User: The target is thiamine-phosphate kinase from Akkermansia muciniphila: MALTGEVEEGKAVLRSTARAGDLIAVTGTLGGSFPTGHHLSFMPRVREGGILAASGVATSMMDLSDGLGTDLPRLAAASGLGFRIHEELLPVRPGFTAAQAVGDGEDYELLVTFRPGDRERAARLAAEHFPETPLTVIGEMTAETASALPPGYRHFS

The starting nanobody is: EVQLQESGGGLVQAGGSLRLSCAASGRTFSRYGTGWFRQAPGKEREFVAEIYRSGRITYYADSVKGRFTISRDNAKNTVYLQMNSLKPEDTAVYYCAANPGGNVYFDYWGQGTQVTVSS

Here is the predicted structure of the unmutated complex.
């Protein structure tokens, strides 16, 4: 289990500190990292993660390395929560599908959660500090540990 | 682009209800997520509620969940905020905003409508 390494003095943001009702967001786009060579040319989101953590906006974070469909359940389990993802919200890389966005690995984007009330704060931080990096809400954390992925997830195998 | 016009603000007693409307002009309103934000004097603007393009996905700030309902009517290019059980701390200028790009921040903003809740 990877901590992001974005923790600055005085702040620690772990994958185990999400709260029920948090919005789930990801940086960039998902899916197709291997076919496009993204995994070879991409720089980690260290700066974005550090800003979100230092601000206190992020309630939890982790890198997406094994894919959203693998990493999100790990974050949810570590926090003792479930989640719900909405397919229409996924930032799918052009030319790929929602199933690939969920199941492909090596995106190296950040998965982050934050309180709904901090949506404006998250937006201001992104616009001020990393306007070139999209930050997209894709769903919410739930108190129930039963979790829902987009319908295409079950066909990845 | 999209231009947004809020309406429905006013003075209401605590415990009362009010419905805000956000009318959009522009050909592509159905492609936008729409949110309501509010700003009280001397405070930062804060998120209130959001409804995504399809109308099926909504989010609310904890402070208004259960009391406020966001909805949309794409045929009328309008998003509504039904505010029930109003409290004095709901007093603020309410802004409608639209997001075409999937990013967390909103590109288009209305001029705002004042809501004042008297005790």
């Amino acid at each position: 289990m990877a901590l992001t390494g974005e923790v600055e003095e005085g702040k620690a943001v772990l994958r185990s500190t999400a709260r029920a009702g948090d919005l789930i967001a990801v940086t960039g786009t998902l899916g197709g990292s291997f076919p496009t060579g993204h995994h070879l040319s991409f720089m980690p989101r260290v700066r974005e993660g550090g800003i979100l953590a230092a601000s206190g906006v992020a309630t939890s974070m982790m890198d997406l390395s094994d894919g959203l469909g693998t990493d999100l359940p790990r974050l949810a389990a570590a926090s003792g929560l479930g989640f719900r993802i909405h397919e229409e919200l996924l930032p799918v890389r052009p030319g790929f599908t929602a199933a690939q966005a969920v199941g492909d690995g090596e995106d190296y984007e950040l998965l982050v959660t934050f309180r709904p009330g901090d949506r404006e704060r998250a937006a201001r931080l992104a616009a001020e500090h990393f306007p070139e990096t999209p930050l997209t809400v894709i769903g919410e954390m739930t108190a129930e540990t039963a979790s829902a992925l987009p319908p295409g997830y079950r066909h990845f195998s | 682009e999209v231009q947004l016009q809020e309406s429905g603000g006013g003075l209401v007693q605590a415990g009362g209800s009010l419905r805000l409307s956000c009318a959009a002009s522009g050909r592509t309103f159905s492609r936008y997520g729409t949110g309501w934000f509010r700003q009280a004097p001397g405070k930062e603007r804060e998120f209130v509620a959001e409804i995504y393009r399809s109308g099926r996905i909504t989010y609310y700030a904890d402070s208004v969940k259960g009391r406020f309902t966001i909805s949309r009517d794409n045929a009328k290019n309008t998003v509504y905020l039904q505010m029930n059980s109003l409290k004095p701390e709901d007093t603020a200028v309410y802004y409608c905003a639209a997001n075409p790009g999937g990013n967390v921040y909103f590109d288009y903003w209305g001029q705002g409508t004042q809501v004042t809740v008297s005790s």

How does it sit, numbering each chain sequentially?

Model: CDR2 covers target H86, E88 and L89, with its Y59 reaching target E140. CDR3 lies against target A123, A127 and L135. Framework residues form salt bridges, including binder E50 to target R119 and binder E44 to target R124. All structures and binding changes here are computed, with no measurement to confirm them.

User: Binder Y105 rests on target A123 and A127. What does Y105V do?

Model: It ranks better and becomes the reference. Valine touches the same alanines, so a compact side chain may suit this helix face.

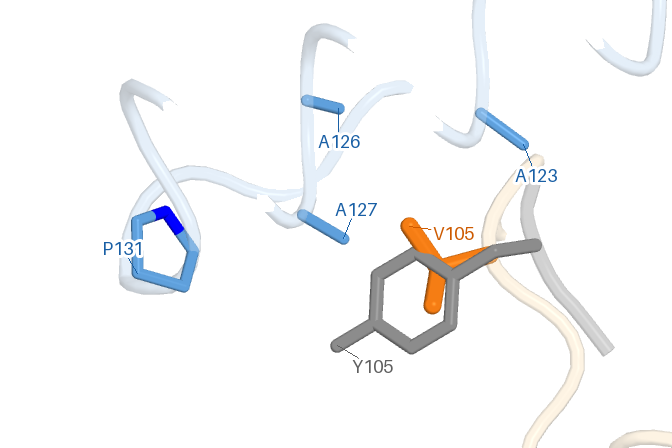
Y105V, old side chain gray and new orange, with target A123 and A127 in blue. Only one of the repeated predictions is pictured each time, with dashes for its possible hydrogen bonds; the description keeps to bonds found in a majority of the models.

User: Binder Y52 leans on target L89. What about Y52P?

Model: Computed binding goes down. Proline still meets L89, but binder S54 stops hydrogen bonding to target E88, a possible cause.

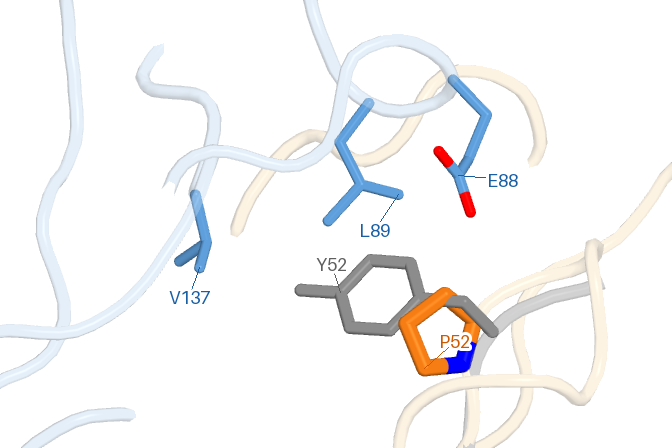
Y52P near target E88 and L89.

User: And Y52E, at that same L89 contact?

Model: It scores below the reference. The contact survives, but binder S54 loses its backbone bond to target E88. Two neighboring acids may repel.

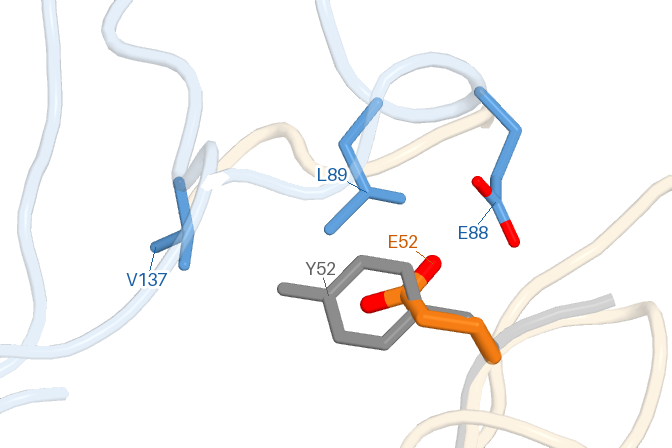
Y52E near target E88 and L89.

User: What about Y52N there?

Model: The swap is predicted to be harmless, with no gain, so Y52 stays. Asparagine keeps L89 and hydrogen bonds to target E88, suggesting the ring is dispensable.

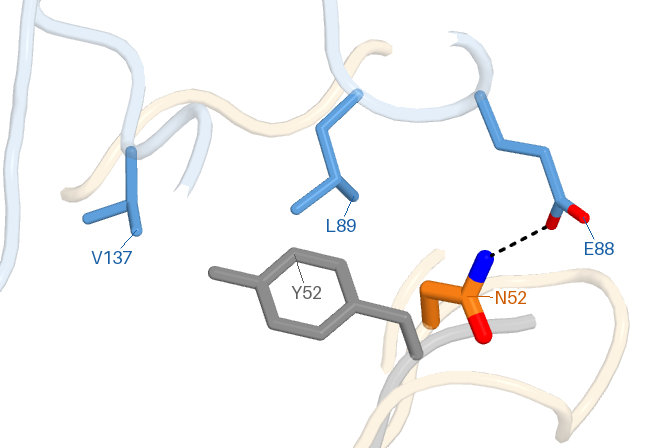
Y52N near target E88 and L89.

User: Binder G101 has no steady contact, while Y52 still meets target L89. How does Y52P/G101N fare?

Model: The calculation favors it, and it becomes the reference. Proline keeps L89, and N101 hydrogen bonds to target E88, including its backbone. Since Y52P alone ranks worse, N101 probably supplies the gain, at least alongside proline.

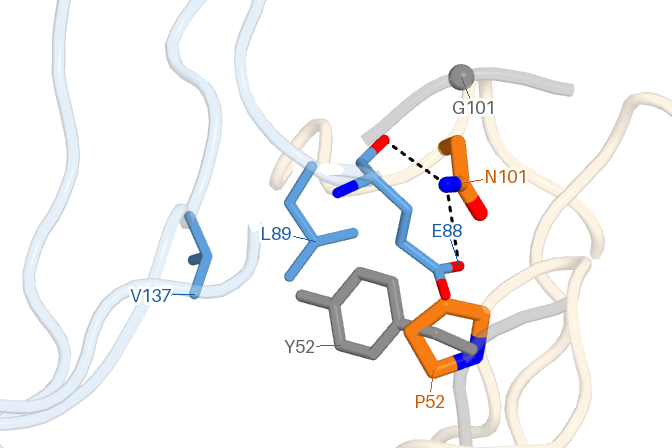
Y52P/G101N near target E88, L89 and V137.

User: Binder V104 touches target A123 and pairs backbones with target L135; binder V105 also meets A123. What about V104L/V105P?

Model: It ranks far worse. Leucine reaches further, to target F114 and V137 among others, and proline touches target A123 and A127. However, binder N101 and G102 lose bonds to the target backbone, so one or both swaps may distort CDR3.

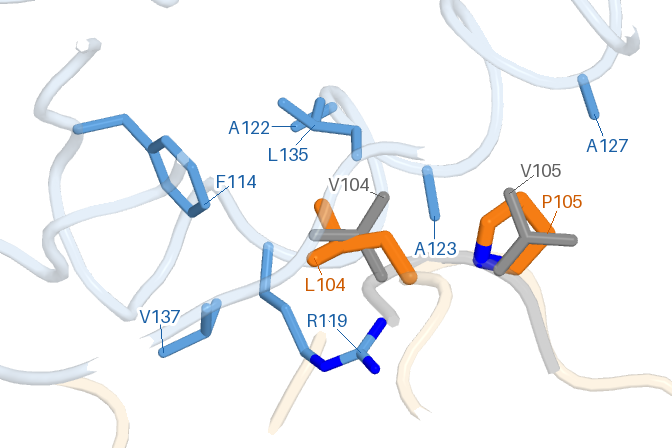
V104L/V105P near target F114, A123, A127 and L135.

User: Binder P52 sits against target L89, and V105 against target A123. What does P52F/V105E do?

Model: Computed binding goes down. Phenylalanine adds target V137, and glutamate bonds to the backbone of target A127. These added contacts leave the drop unexplained.

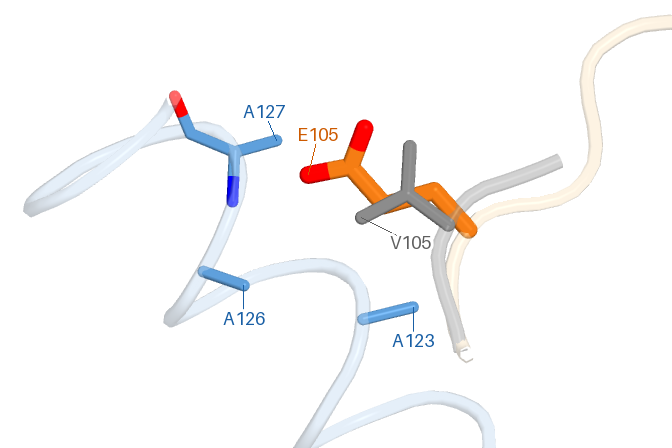
V105E near target A123 and A127.

User: What if P52R alters that L89 contact?

Model: The variant scores far below the reference, and its position on the target cannot be modelled reliably. A long, charged side chain may fit poorly beside the leucine.

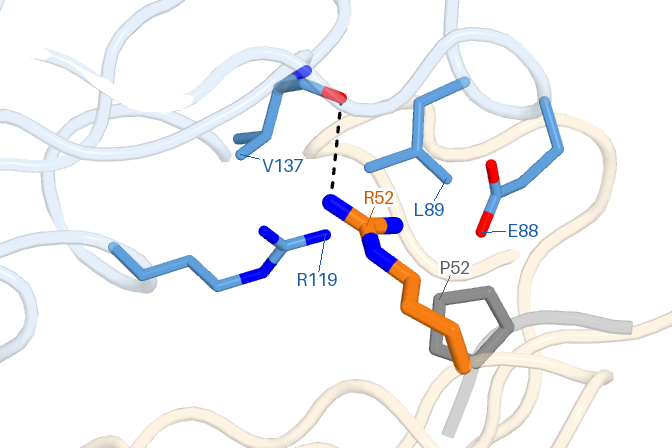
P52R near target E88, L89 and R119.

User: Binder Y59 touches target L23 and V137 and hydrogen bonds to target E140. What about Y59H?

Model: It is predicted to be harmful. Histidine only grazes E140, and framework salt bridges to target E120 and R124 disappear. The shorter ring probably cannot span tyrosine's partners.

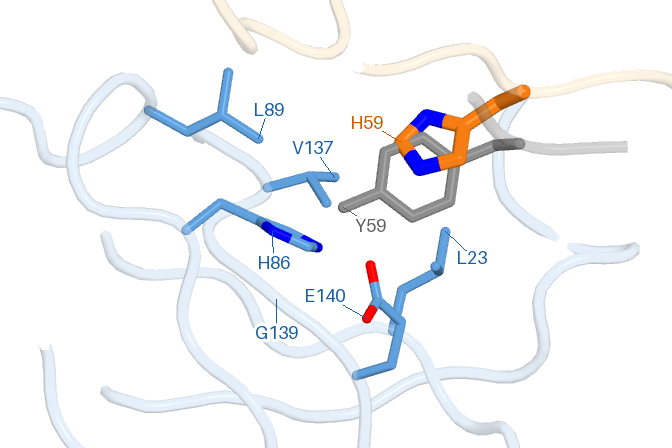
Y59H near target L23, V137 and E140.

User: Binder R56 currently lacks a steady contact, and N103 bonds through its backbone to target R119. How does R56Y/N103W do?

Model: It ranks about level, and the reference stays. Tyrosine finds no steady partner; tryptophan keeps the bond and adds target P134 and T136, without evident benefit.

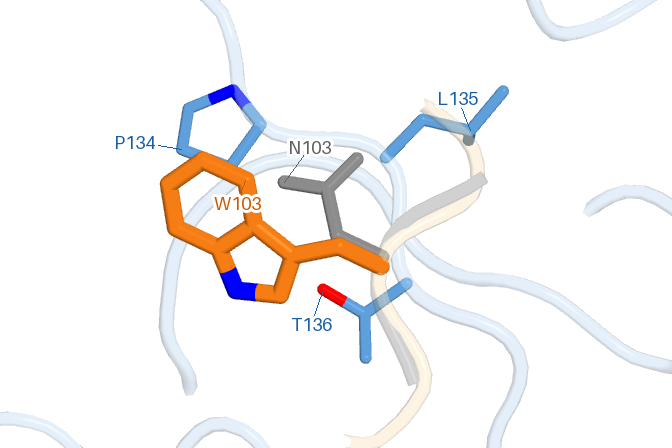
N103W near target P134 and T136.

User: Binder I57 lies across target H86, E88 and L89. And I57N?

Model: Computed binding goes down sharply. Asparagine hydrogen bonds to H86 but lets go of E88 and L89, suggesting that nonpolar coverage matters more here.

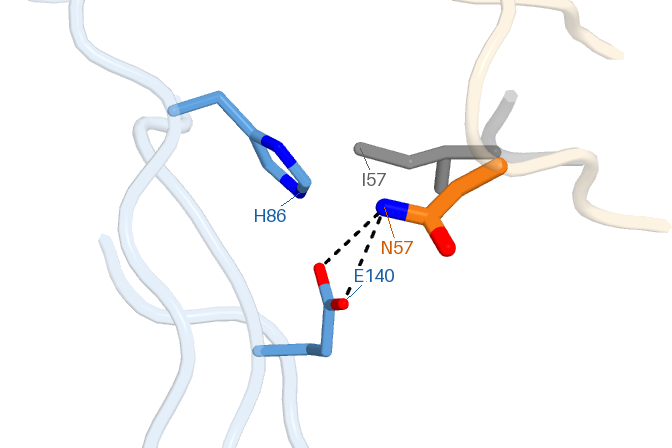
I57N near target H86 and E140, with the old binder laid onto the new pose.

User: Binder R53 only brushes target E88, while I57 covers that same patch. What about R53K/I57P?

Model: The calculation disfavors it. Lysine has no steady contact, proline keeps only target H86 and L89, and binder S54 loses a bond to E88. A weaker hold on E88 may be responsible, though neither swap is isolated.

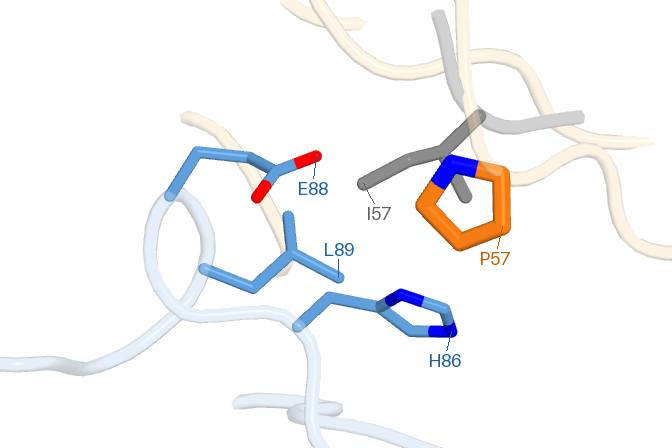
I57P near target H86, E88 and L89.

User: Binder V104 still meets target A123 and L135, and V105 meets A123. What does V104L/V105E do?

Model: It is predicted to be very harmful. Leucine again reaches target F114 and V137, while glutamate shifts from A123 to target A127. Binder N101 loses its bond to target E88's backbone, perhaps reflecting a displaced loop.

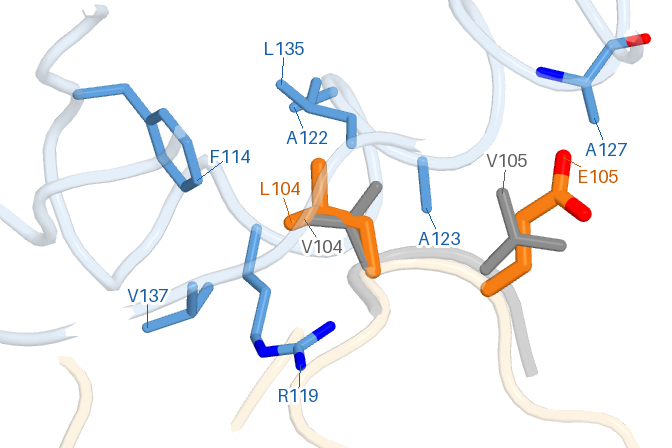
V104L/V105E near target F114, A123, A127 and L135.

User: What about N103A/V104L, given binder N103's backbone bond to target R119 and V104's contacts with target A123 and L135?

Model: It scores above the reference and replaces it. Alanine only skims the target, while leucine keeps valine's contacts and adds target F114, R119 and V137. A small neighbor may let leucine settle without disturbing the loop, but the two swaps share any credit.

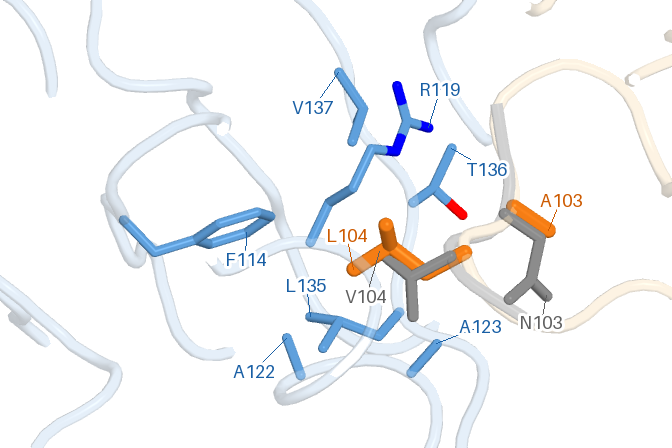
N103A/V104L near target F114, R119, L135 and V137.

User: Binder A103 skims target L135 and T136, and V105 rests on target A123 and A127. How does A103N/V105Y fare?

Model: It ranks far worse, with no dependable placement on the target. Restoring both larger residues around binder L104 may crowd CDR3.

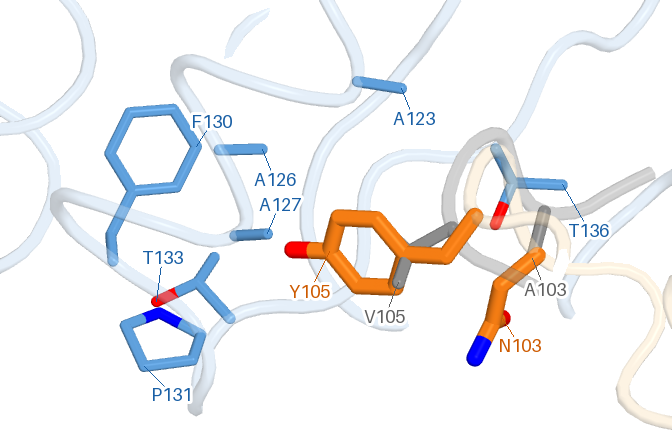
A103N/V105Y near target A123, A127 and T136.

User: In the current reference, binder R56 forms a salt bridge with target E88. What about R56I?

Model: The calculation strongly disfavors it. Isoleucine has no steady contact, and the lost charge pair is a plausible cause. That would fit R56Y being tolerated in a variant whose reference lacks the bridge.

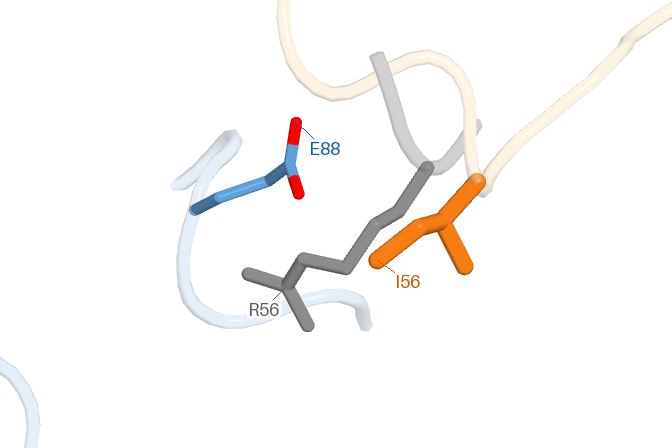
R56I near target E88.

User: Which design is best overall?

Model: The one carrying Y52P/G101N/N103A/V104L/Y105V, which ranks far better than the start and has a confidently predicted interface: EVQLQESGGGLVQAGGSLRLSCAASGRTFSRYGTGWFRQAPGKEREFVAEIPRSGRITYYADSVKGRFTISRDNAKNTVYLQMNSLKPEDTAVYYCAANPNGALVFDYWGQGTQVTVSS

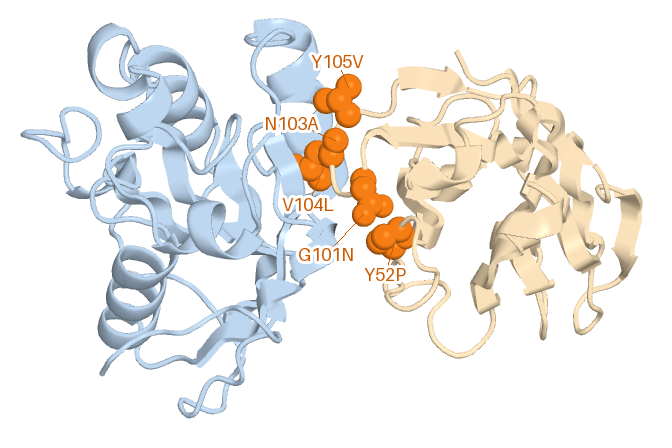
The final complex, target pale blue and binder pale orange, with changed side chains as orange spheres.

User: What does this target want from a binder?

Model: The predictions favor hydrogen bonding and complementary charge around target E88, supplied by binder S54, N101 and R56. Beside it, they prefer isoleucine at binder 57 over target H86 and L89, and tyrosine at binder 59 reaching target L23 and E140. Proline at binder 52 is favored only together with N101.

In CDR3, they favor leucine at 104 against target F114, A123, L135 and V137, flanked by alanine at 103 and valine at 105. Binder G102 and L104 pair backbones with target V137 and L135, and the framework keeps salt bridges to target R119 and R124.

They disfavor glutamate or arginine at binder 52, isoleucine at 56, asparagine at 57 and histidine at 59. Every variant pairing L104 with N103 ranks far worse, although each also alters 105. Extra contacts alone do not ensure better predicted binding.